Design review: a nanobody against UPF0235 protein SAMN05660330_00324

The target is the bacterial protein UPF0235 protein SAMN05660330_00324, and the chain used here may be one domain of it. The binder is a nanobody of 117 residues. Every structure and every effect below is computed by a prediction model, and none has been confirmed by experiment. Residues are numbered sequentially along each chain.

Target sequence: MPYLQSCKNGGVILELHVQPKASRTQISGLYGERLKVAVGSPPVDGKANKEIVSFFAKLLGVSKKNVEVVSGHKSRQKVVAVAGVAETAVRAQVKESMSCAG

Starting nanobody sequence: QVQLQESGGGLVQPGGSLRLSCAASGFTSSIINYRWYRQAPGEEREFVAFIGRRSGVTNYADSVKGRFTISRDNGKNTLYLQMNSLKPEDTAVYFCVALDKGLRESWGQGTQVTVSS

Here is the predicted structure of the unmutated complex.
Amino acid sequence: MPYLQSCKNGGVILELHVQPKASRTQISGLYGERLKVAVGSPPVDGKANKEIVSFFAKLLGVSKKNVEVVSGHKSRQKVVAVAGVAETAVRAQVKESMSCAG
Amino acid sequence: QVQLQESGGGLVQPGGSLRLSCAASGFTSSIINYRWYRQAPGEEREFVAFIGRRSGVTNYADSVKGRFTISRDNGKNTLYLQMNSLKPEDTAVYFCVALDKGLRESWGQGTQVTVSS
């Protein structure tokens, strides 16, 4: 998974490509070496960053305070750090969520 | 959809224990994780515990690590939260939550836990 890296201090880094105008926030596949994430709000909007933080907190089982957009706050190309979760757990939940809905 | 119903809340003294249950029904095969949240009066909901449905991987908020244990009984579609060494600050309404593959959440109605002398 080229979009997923462990941090030395624990936790993970996720490299995202963000697509707007989705009916719901979801992982929708890959875009190059980035994880493609659909959101309702435009990527340049602070609301999109909050949607992403909330989404990964739910998916990975951490408090929202453990999830931070660390790069690309106004860009489709975002980097998200998640503390308090092992890489293996992240791989499992991301893989399961990448199935087509329905 | 998934339907969730909590039970097991009540009044307990500091240092005591309670076991919360959450019965899941409906399209439970679509669930990818379960979580417990809690909400004290006048506060926002806070994450408590997580379990991955297939992986069984658990995680906890720092405030409950070592005291609370999340578990599942696959045969009965039941989620549990074992709460030990309870403190007055654990007083809250506790909610179970399921996330499905479409990343939709289903929430229970909550069960009150009160820790008081």
């Amino acid at each position: 998974m080229p979009y997923l890296q462990s941090c030395k201090n624990g936790g993970v880094i996720l490299e995202l490509h963000v697509q707007p105008k989705a009916s719901r926030t979801q992982i929708s596949g890959l875009y190059g070496e980035r994880l493609k994430v659909a959101v309702g709000s435009p990527p340049v909007d602070g609301k999109a960053n909050k949607e992403i933080v909330s989404f990964f907190a739910k998916l990975l089982g951490v408090s929202k305070k453990n999830v931070e957009v660390v790069s690309g706050h106004k860009s489709r190309q975002k980097v998200v750090a998640v503390a308090g979760v092992a890489e293996t757990a992240v791989r499992a939940q991301v893989k399961e969520s990448m199935s087509c809905a329905g | 959809q998934v339907q969730l119903q909590e039970s097991g809340g009540g009044l307990v003294q500091p240092g005591g224990s309670l076991r919360l249950s959450c019965a899941a029904s409906g399209f439970t095969s679509s669930i990818i994780n379960y979580r417990w949240y809690r909400q004290a009066p006048g506060e926002e909901r806070e994450f408590v515990a997580f379990i991955g449905r297939r992986s069984g991987v658990t995680n906890y908020a720092d405030s409950v690590k070592g005291r609370f244990t999340i578990s599942r009984d696959n045969g009965k579609n039941t989620l549990y939260l074992q709460m030990n060494s309870l403190k007055p600050e654990d007083t809250a309404v506790y909610f179970c939550v399921a996330l499905d593959k479409g990343l939709r959440e289903s929430w229970g109605q909550g069960t009150q836990v009160t820790v008081s002398s």

The site on the target is built mainly from two helical stretches, one holding Phe55, Lys58, Leu59 and Leu60, the other running from Thr88 to Ser97. Beside them lie Arg24 and the strand residues Gln26 and Ile27. It is a mixed surface: greasy patches at Leu60 and Ala89, positive charge at Arg24, Lys58 and Lys95, and negative charge at Glu96. In the starting design, the binder's CDR1 and CDR2 cover Leu59, Leu60, Gln93 and Glu96, while its CDR3 reaches Arg24, Phe55 and Lys58.

The Asn33 to Glu, Lys101 to Arg and Gly102 to Ala changes, taken together, are predicted to hurt binding badly. In the starting design, the CDR1 residue Asn33 hydrogen-bonds through its side chain to the target's Lys58 and Leu59 backbone. In CDR3, Lys101 lies at the edge of Glu96 and Ser97, and the backbone of Gly102 bonds to Arg24. The model finds no binding pose it trusts for this mutant, so its new contacts cannot be read. Glu is larger than Asn and may fit poorly at 33, but the three changes are not separated. The starting design remains the running best.

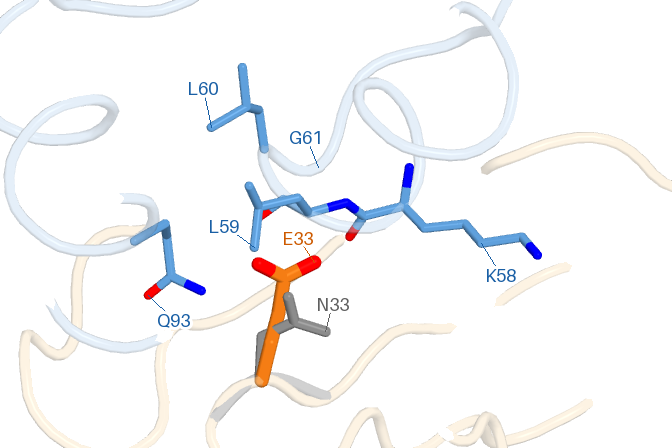
Asn33 to Glu, with the old side chain gray, the new one orange and the target's Lys58, Leu59, Leu60, Gly61 and Gln93 blue; the variant is laid onto the earlier pose. The close-ups each come from a single predicted structure, whose polar contacts are dashed; the text goes by what most predictions agree on, which may be fewer bonds.

With the running best as the baseline, Ile31 to Thr, Phe50 to Leu and Glu105 to Leu together lower predicted affinity for the target sharply. Ile31, in CDR1, has no steady contact to lose. Phe50, in CDR2, packs against the target's Leu60, Gly61 and Gln93, and Glu105, in CDR3, forms a salt bridge with Lys58. Again no reliable pose emerges. Leu105 has no charge to offer Lys58, which is a plausible part of the cost, though the mutant cannot show how much. The starting design stays in place.

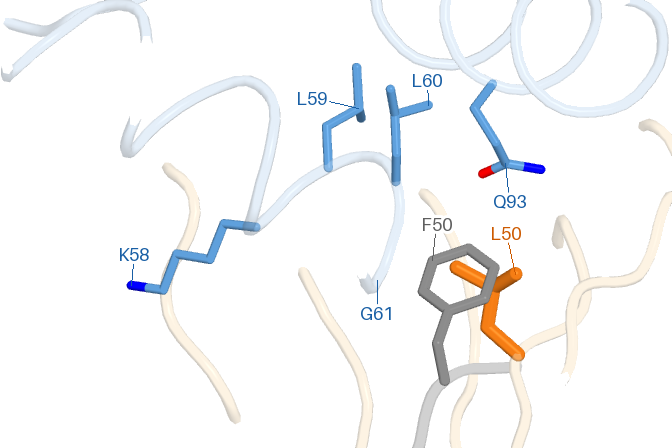
Phe50 to Leu, shown with the target's Lys58, Leu59, Leu60, Gly61 and Gln93.

Carrying Phe50 to Met, Leu99 to Tyr and Gly102 to Arg, the binder is expected to attach to the target less firmly. The pose shifts. Met50 still packs on Leu60 and Gln93 but leaves Gly61, Tyr99 rests on Lys58 where Leu99 had touched Leu59, and Arg102 sits against Arg24. Elsewhere, Asn33 trades its bonds to the Lys58 and Leu59 backbone for one to Gln93, while Arg35 picks up bonds to those same two backbones. The likeliest cost is like charge, Arg102 facing the target's Arg24, but the other changes may share it. None is kept.

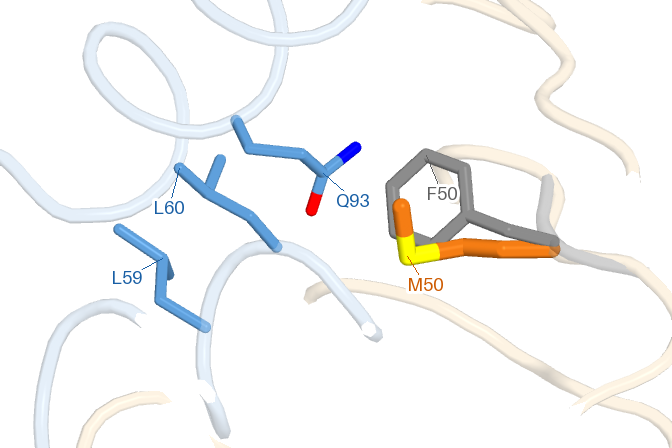
Phe50 to Met, shown with the target's Leu59, Leu60 and Gln93; the old binder is laid onto the new pose.

From what the model says, Gly52 to Thr likely enhances binding. Gly52, in CDR2, only grazes the target's Gln93. Thr52 packs on Ala92 and Gln93 and hydrogen-bonds to Glu96. The pose shifts with it: Asn33 now bonds to and packs on Gln93 instead of reaching the Lys58 and Leu59 backbone, Arg35 bonds to the Lys58 backbone, and Ile32 gives up its packing on Glu96. The gain probably comes from a small side chain, part polar and part greasy, where Gly had none. Thr52 is carried forward in the new running best.

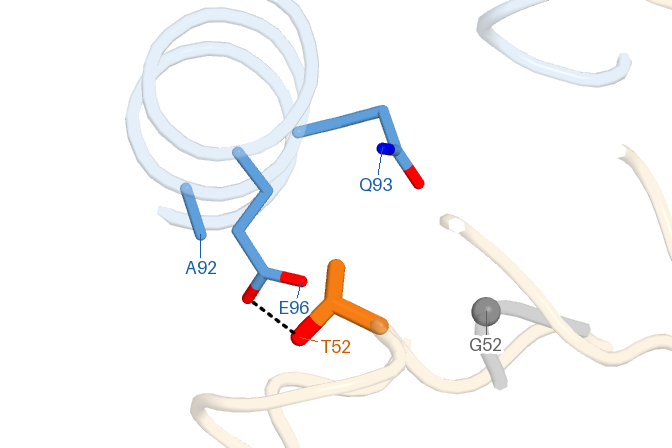
Gly52 to Thr, shown with the target's Ala92, Gln93 and Glu96.

Asn33 to Tyr vs. the running best, predicted binding: a large advantage to the running best. Asn33 now hydrogen-bonds to the target's Gln93 and packs on it. With Tyr33 the model loses confidence in how the two proteins meet. Tyr is much bulkier than Asn, and there may be no room for it here. Asn33 is retained.

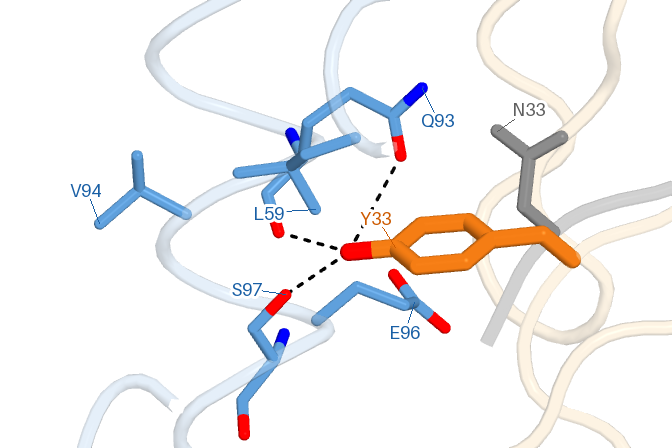
Asn33 to Tyr, shown with the target's Leu59, Gln93, Val94, Glu96 and Ser97.

Status of Arg35 to Tyr, Leu99 to Val and Glu105 to Asp, made together: predicted affinity much diminished versus the running best. Arg35, in CDR1, uses its side chain to hydrogen-bond to the backbone of the target's Lys58 and Leu59. Leu99 makes only slight contact with those two residues, and Glu105 packs on Lys58. The mutant gives no dependable pose. Tyr35 may be unable to replace Arg's two bonds, but the combination leaves this open. All three original residues stay.

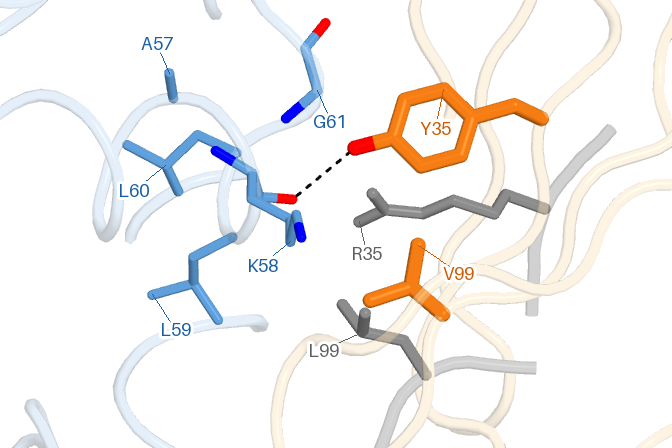
Arg35 to Tyr and Leu99 to Val, shown with the target's Ala57, Lys58, Leu59, Leu60 and Gly61.

The Ile32 to Asn change is predicted to hurt binding severely. Ile32, in CDR1, bonds to the target's Gln93 through its own backbone. Asn32 instead uses its side chain to bond to the Glu96 backbone, and packs on Glu96. Phe50 gains packing on Gln93 and Thr52 on Glu96, but Asn33 no longer packs on Gln93, and the bonds from Thr52 and the Arg53 backbone to Glu96 disappear. This mix of gains and losses does not explain so large a drop. Ile32 stays.

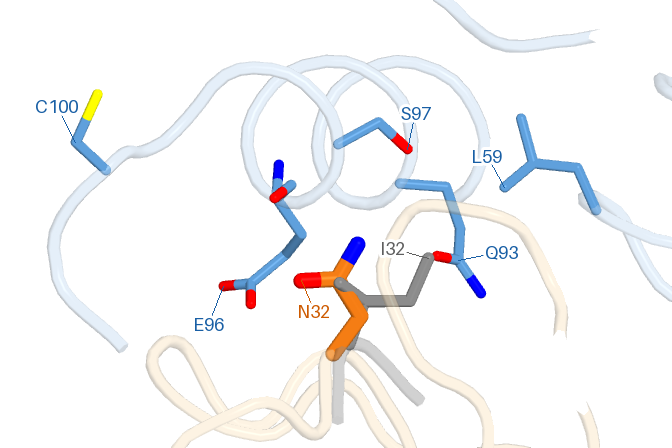
Ile32 to Asn, shown with the target's Leu59, Gln93, Glu96, Ser97 and Cys100.

With the running best as the baseline, Arg35 to Lys, Asn59 to Thr and Leu99 to Arg together greatly lower predicted affinity for the target. Arg35 holds the Lys58 and Leu59 backbone, Asn59 in CDR2 packs on the target's Ala89, and Leu99 lies lightly beside Lys58 and Leu59. No trustworthy pose replaces these contacts. Arg99 would bring positive charge near Lys58, a possible source of strain, though any of the three could be at fault. The running best is unchanged.

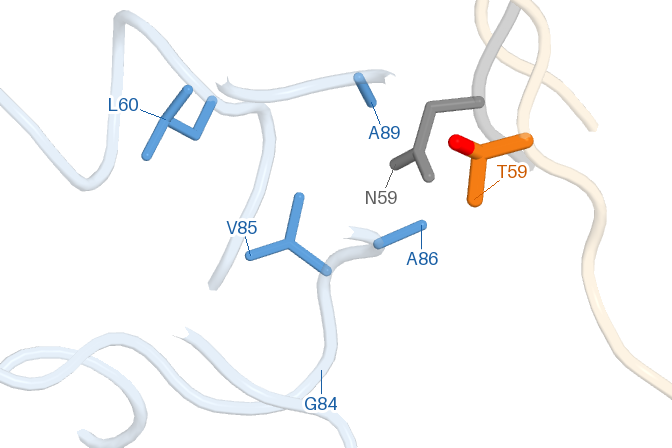
Asn59 to Thr, shown with the target's Leu60, Gly84, Val85, Ala86 and Ala89.

Carrying Phe50 to Met, Asn59 to His and Arg104 to Pro, the binder is expected to attach to the target far less firmly. Phe50 packs on the target's Leu60 and Ala89, and Asn59 also packs on Ala89. Arg104, in CDR3, packs on Arg24 despite their like charges. The mutant's pose is too uncertain to interpret. Met50 gives up an aromatic ring over a greasy patch, which may contribute, but the changes were not tried apart. None is adopted.

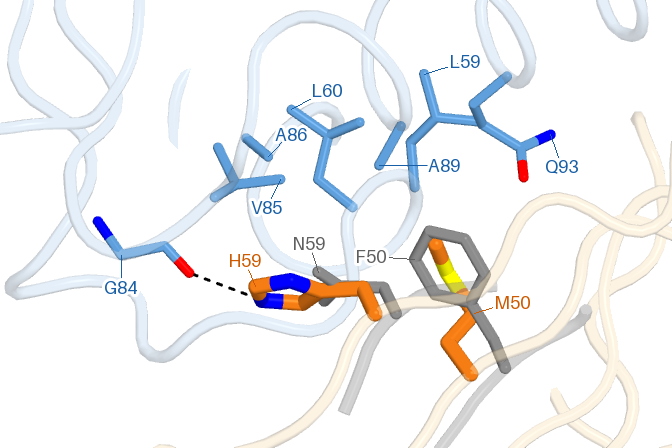
Asn59 to His and Phe50 to Met, shown with the target's Leu59, Leu60, Gly84, Val85, Ala86, Ala89 and Gln93.

From what the model says, Gly102 to Val likely enhances binding. Gly102 offers the target's Arg24 only a backbone hydrogen bond. Val102 loses that bond and packs on Arg24 and Gln26 instead. An uncharged, greasy side chain can probably cover the carbon-rich parts of those residues without adding repulsion. Val102 joins Thr52 in the new running best.

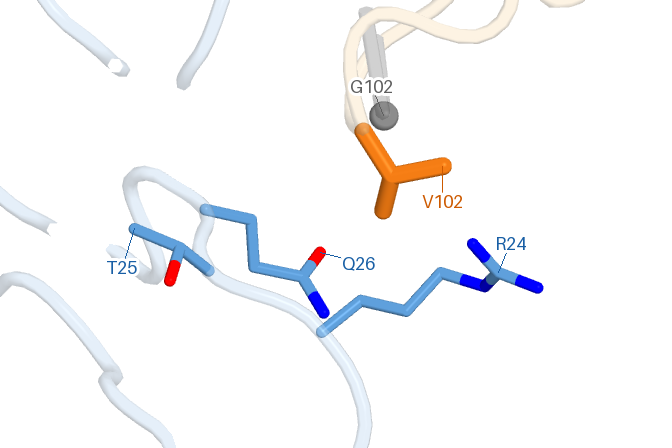
Gly102 to Val, shown with the target's Arg24, Thr25 and Gln26.

Glu105 to Trp vs. the running best, predicted binding: a large advantage to the running best. Glu105 packs on the target's Lys58 and forms a salt bridge with it. Trp105 yields no convincing pose. It is bulky and carries no negative charge to pair with Lys58, which probably accounts for some of the loss. Glu105 is kept.

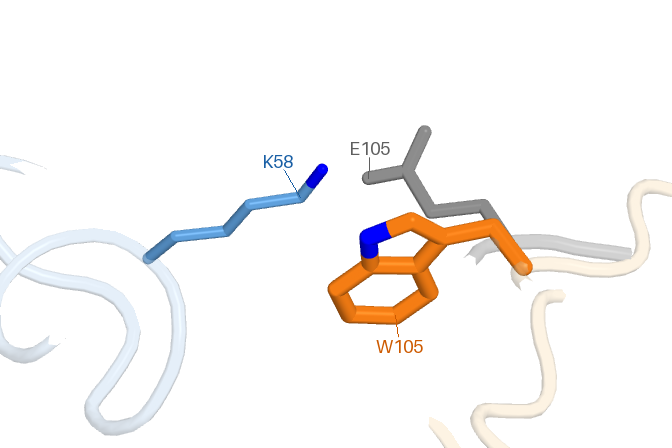
Glu105 to Trp beside the target's Lys58, with the variant laid onto the earlier pose.

Status of Arg35 to Ile: predicted affinity heavily diminished versus the running best. Arg35's side chain bonds to the backbone of the target's Lys58 and Leu59, and no confident arrangement survives its replacement. Ile has no polar group with which to make those bonds, a likely reason for the fall. Here the change stands alone, so the effect belongs to position 35. Arg35 remains.

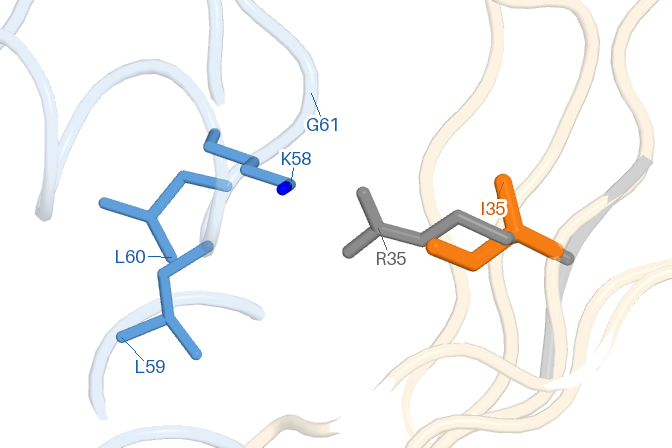
Arg35 to Ile, shown with the target's Lys58, Leu59, Leu60 and Gly61; the variant is laid onto the earlier pose.

The Ile32 to Met change is predicted to hurt binding severely. Ile32 bonds to the target's Gln93 through its backbone and packs on Ser97. Met32 loses that bond but packs on Leu59, Glu96 and Ser97. Around it, Asn33 and Thr52 stop packing on Gln93, and Thr52 exchanges its hydrogen bond to Glu96 for packing. The contacts do not fully explain the size of the fall, since Met32 itself touches more of the target. Ile32 stays.

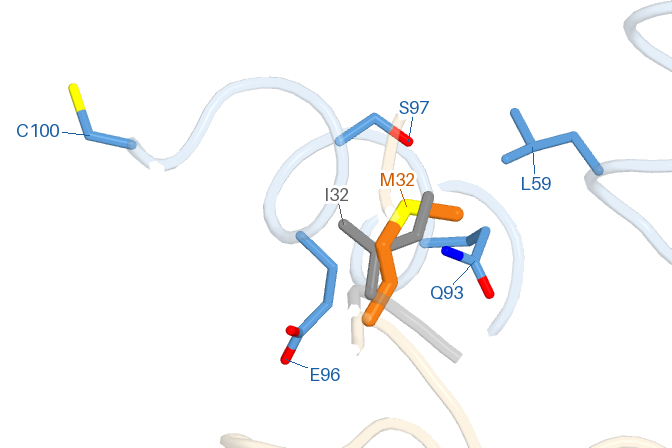
Ile32 to Met, shown with the target's Leu59, Gln93, Glu96, Ser97 and Cys100.

With the running best as the baseline, Asn59 to Met lowers predicted affinity for the target. Asn59 packs on the target's Ala89, and Met59 packs on both Val85 and Ala89. Asn33 gains a bond to the Leu59 backbone, Tyr37 one to the Gly61 backbone, and Phe50 packing on Gln93. Against that, the backbone bonds from Ile32 to Gln93 and from Arg53 to Glu96 are lost, as is Phe47's packing on Gly61. The contacts do not clearly say why the balance is unfavorable. Asn59 is retained.

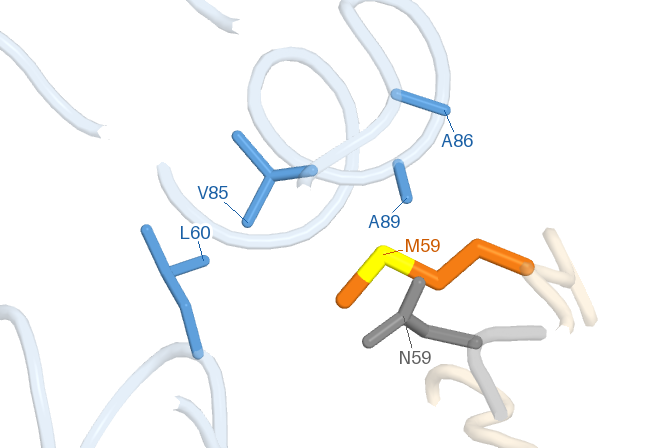
Asn59 to Met, shown with the target's Leu60, Val85, Ala86 and Ala89.

Carrying Asn33 to Asp, Ser55 to Gln and Thr58 to Ala, the binder is expected to attach to the target more firmly. Asp33 keeps the hydrogen bond to the target's Gln93 but not the packing. In CDR2, Ser55 already bonds to Glu96 through backbone and side chain. Gln55 keeps both bonds, adds one to the Ala92 backbone, and packs on Ala92 and Lys95. Residue 58, which had only grazed Ala89, now makes no steady contact. Gln's longer polar side chain is the likeliest source of the gain, though the three changes are not separated. All three are carried forward with Thr52 and Val102.

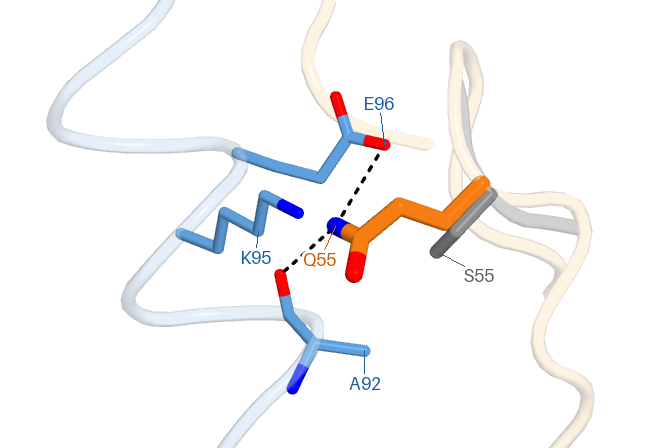
Ser55 to Gln, shown with the target's Ala92, Lys95 and Glu96.

From what the model says, Phe50 to Trp likely has no real effect on binding. Phe50 packs on the target's Leu60 and Gln93. Trp50 does the same, adds Ala89, and bonds through its side chain to the Leu60 backbone, while the Arg53 backbone bonds to Glu96. These extra contacts bring no predicted gain. Both residues are aromatic, which may be why the swap is tolerated. Phe50 stays.

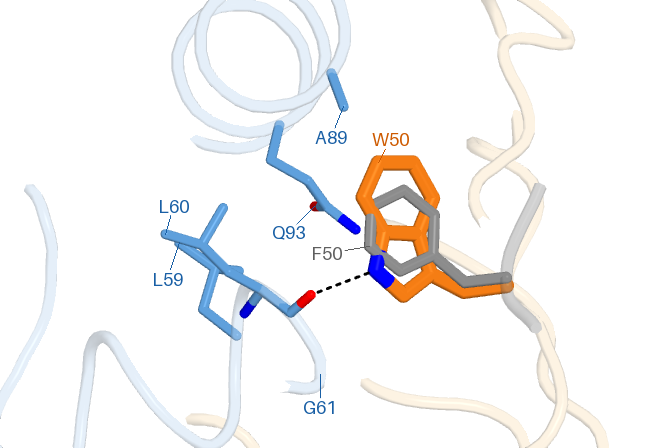
Phe50 to Trp, shown with the target's Leu59, Leu60, Gly61, Ala89 and Gln93.

The overall best design therefore carries Asn33 to Asp, Gly52 to Thr, Ser55 to Gln, Thr58 to Ala and Gly102 to Val. Its predicted binding is far better than the starting design's, and the model is confident of its interface.

Final nanobody sequence: QVQLQESGGGLVQPGGSLRLSCAASGFTSSIIDYRWYRQAPGEEREFVAFITRRQGVANYADSVKGRFTISRDNGKNTLYLQMNSLKPEDTAVYFCVALDKVLRESWGQGTQVTVSS

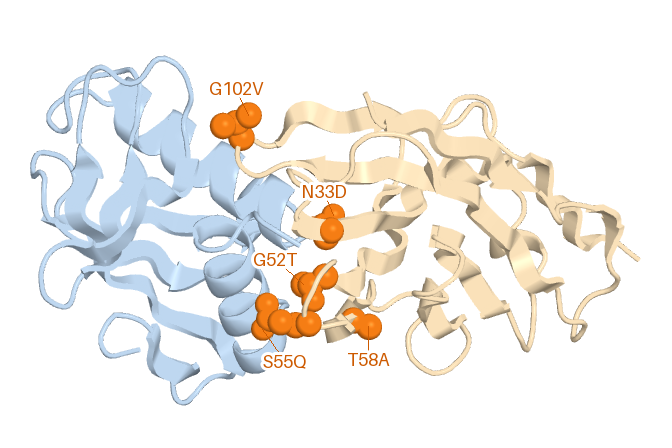
The whole final complex, target pale blue and binder pale orange, with the side chains that differ from the start as orange spheres.

For this target, the predictions favor a binder that keeps Arg35, whose side chain holds the Lys58 and Leu59 backbone, and Glu105, whose negative charge meets Lys58. Every replacement tried at either position fared far worse, though only Ile35 and Trp105 were tested alone. Position 32 favors Ile: Asn and Met each failed alone, for reasons the contacts leave unclear. Position 33 seems to want a compact polar residue that can bond to Gln93. Tyr failed alone, Glu failed in company, and Asp was accepted within a successful set.

In CDR2, Thr52 is a clear predicted gain against Ala92, Gln93 and Glu96. Gln55 looks valuable along the same helix, with the doubt that it arrived alongside two other changes. Position 50 favors an aromatic side chain over Leu60: Phe and Trp rank alike, while Leu and Met appeared only in weaker combinations. Asn59 is best left alone, since Met was worse by itself and extra packing there did not help. Near Arg24, position 102 favors the modest, greasy Val. More positive charge facing Arg24 or Lys58 is best avoided, although Arg102 and Arg99 were tried only alongside other changes.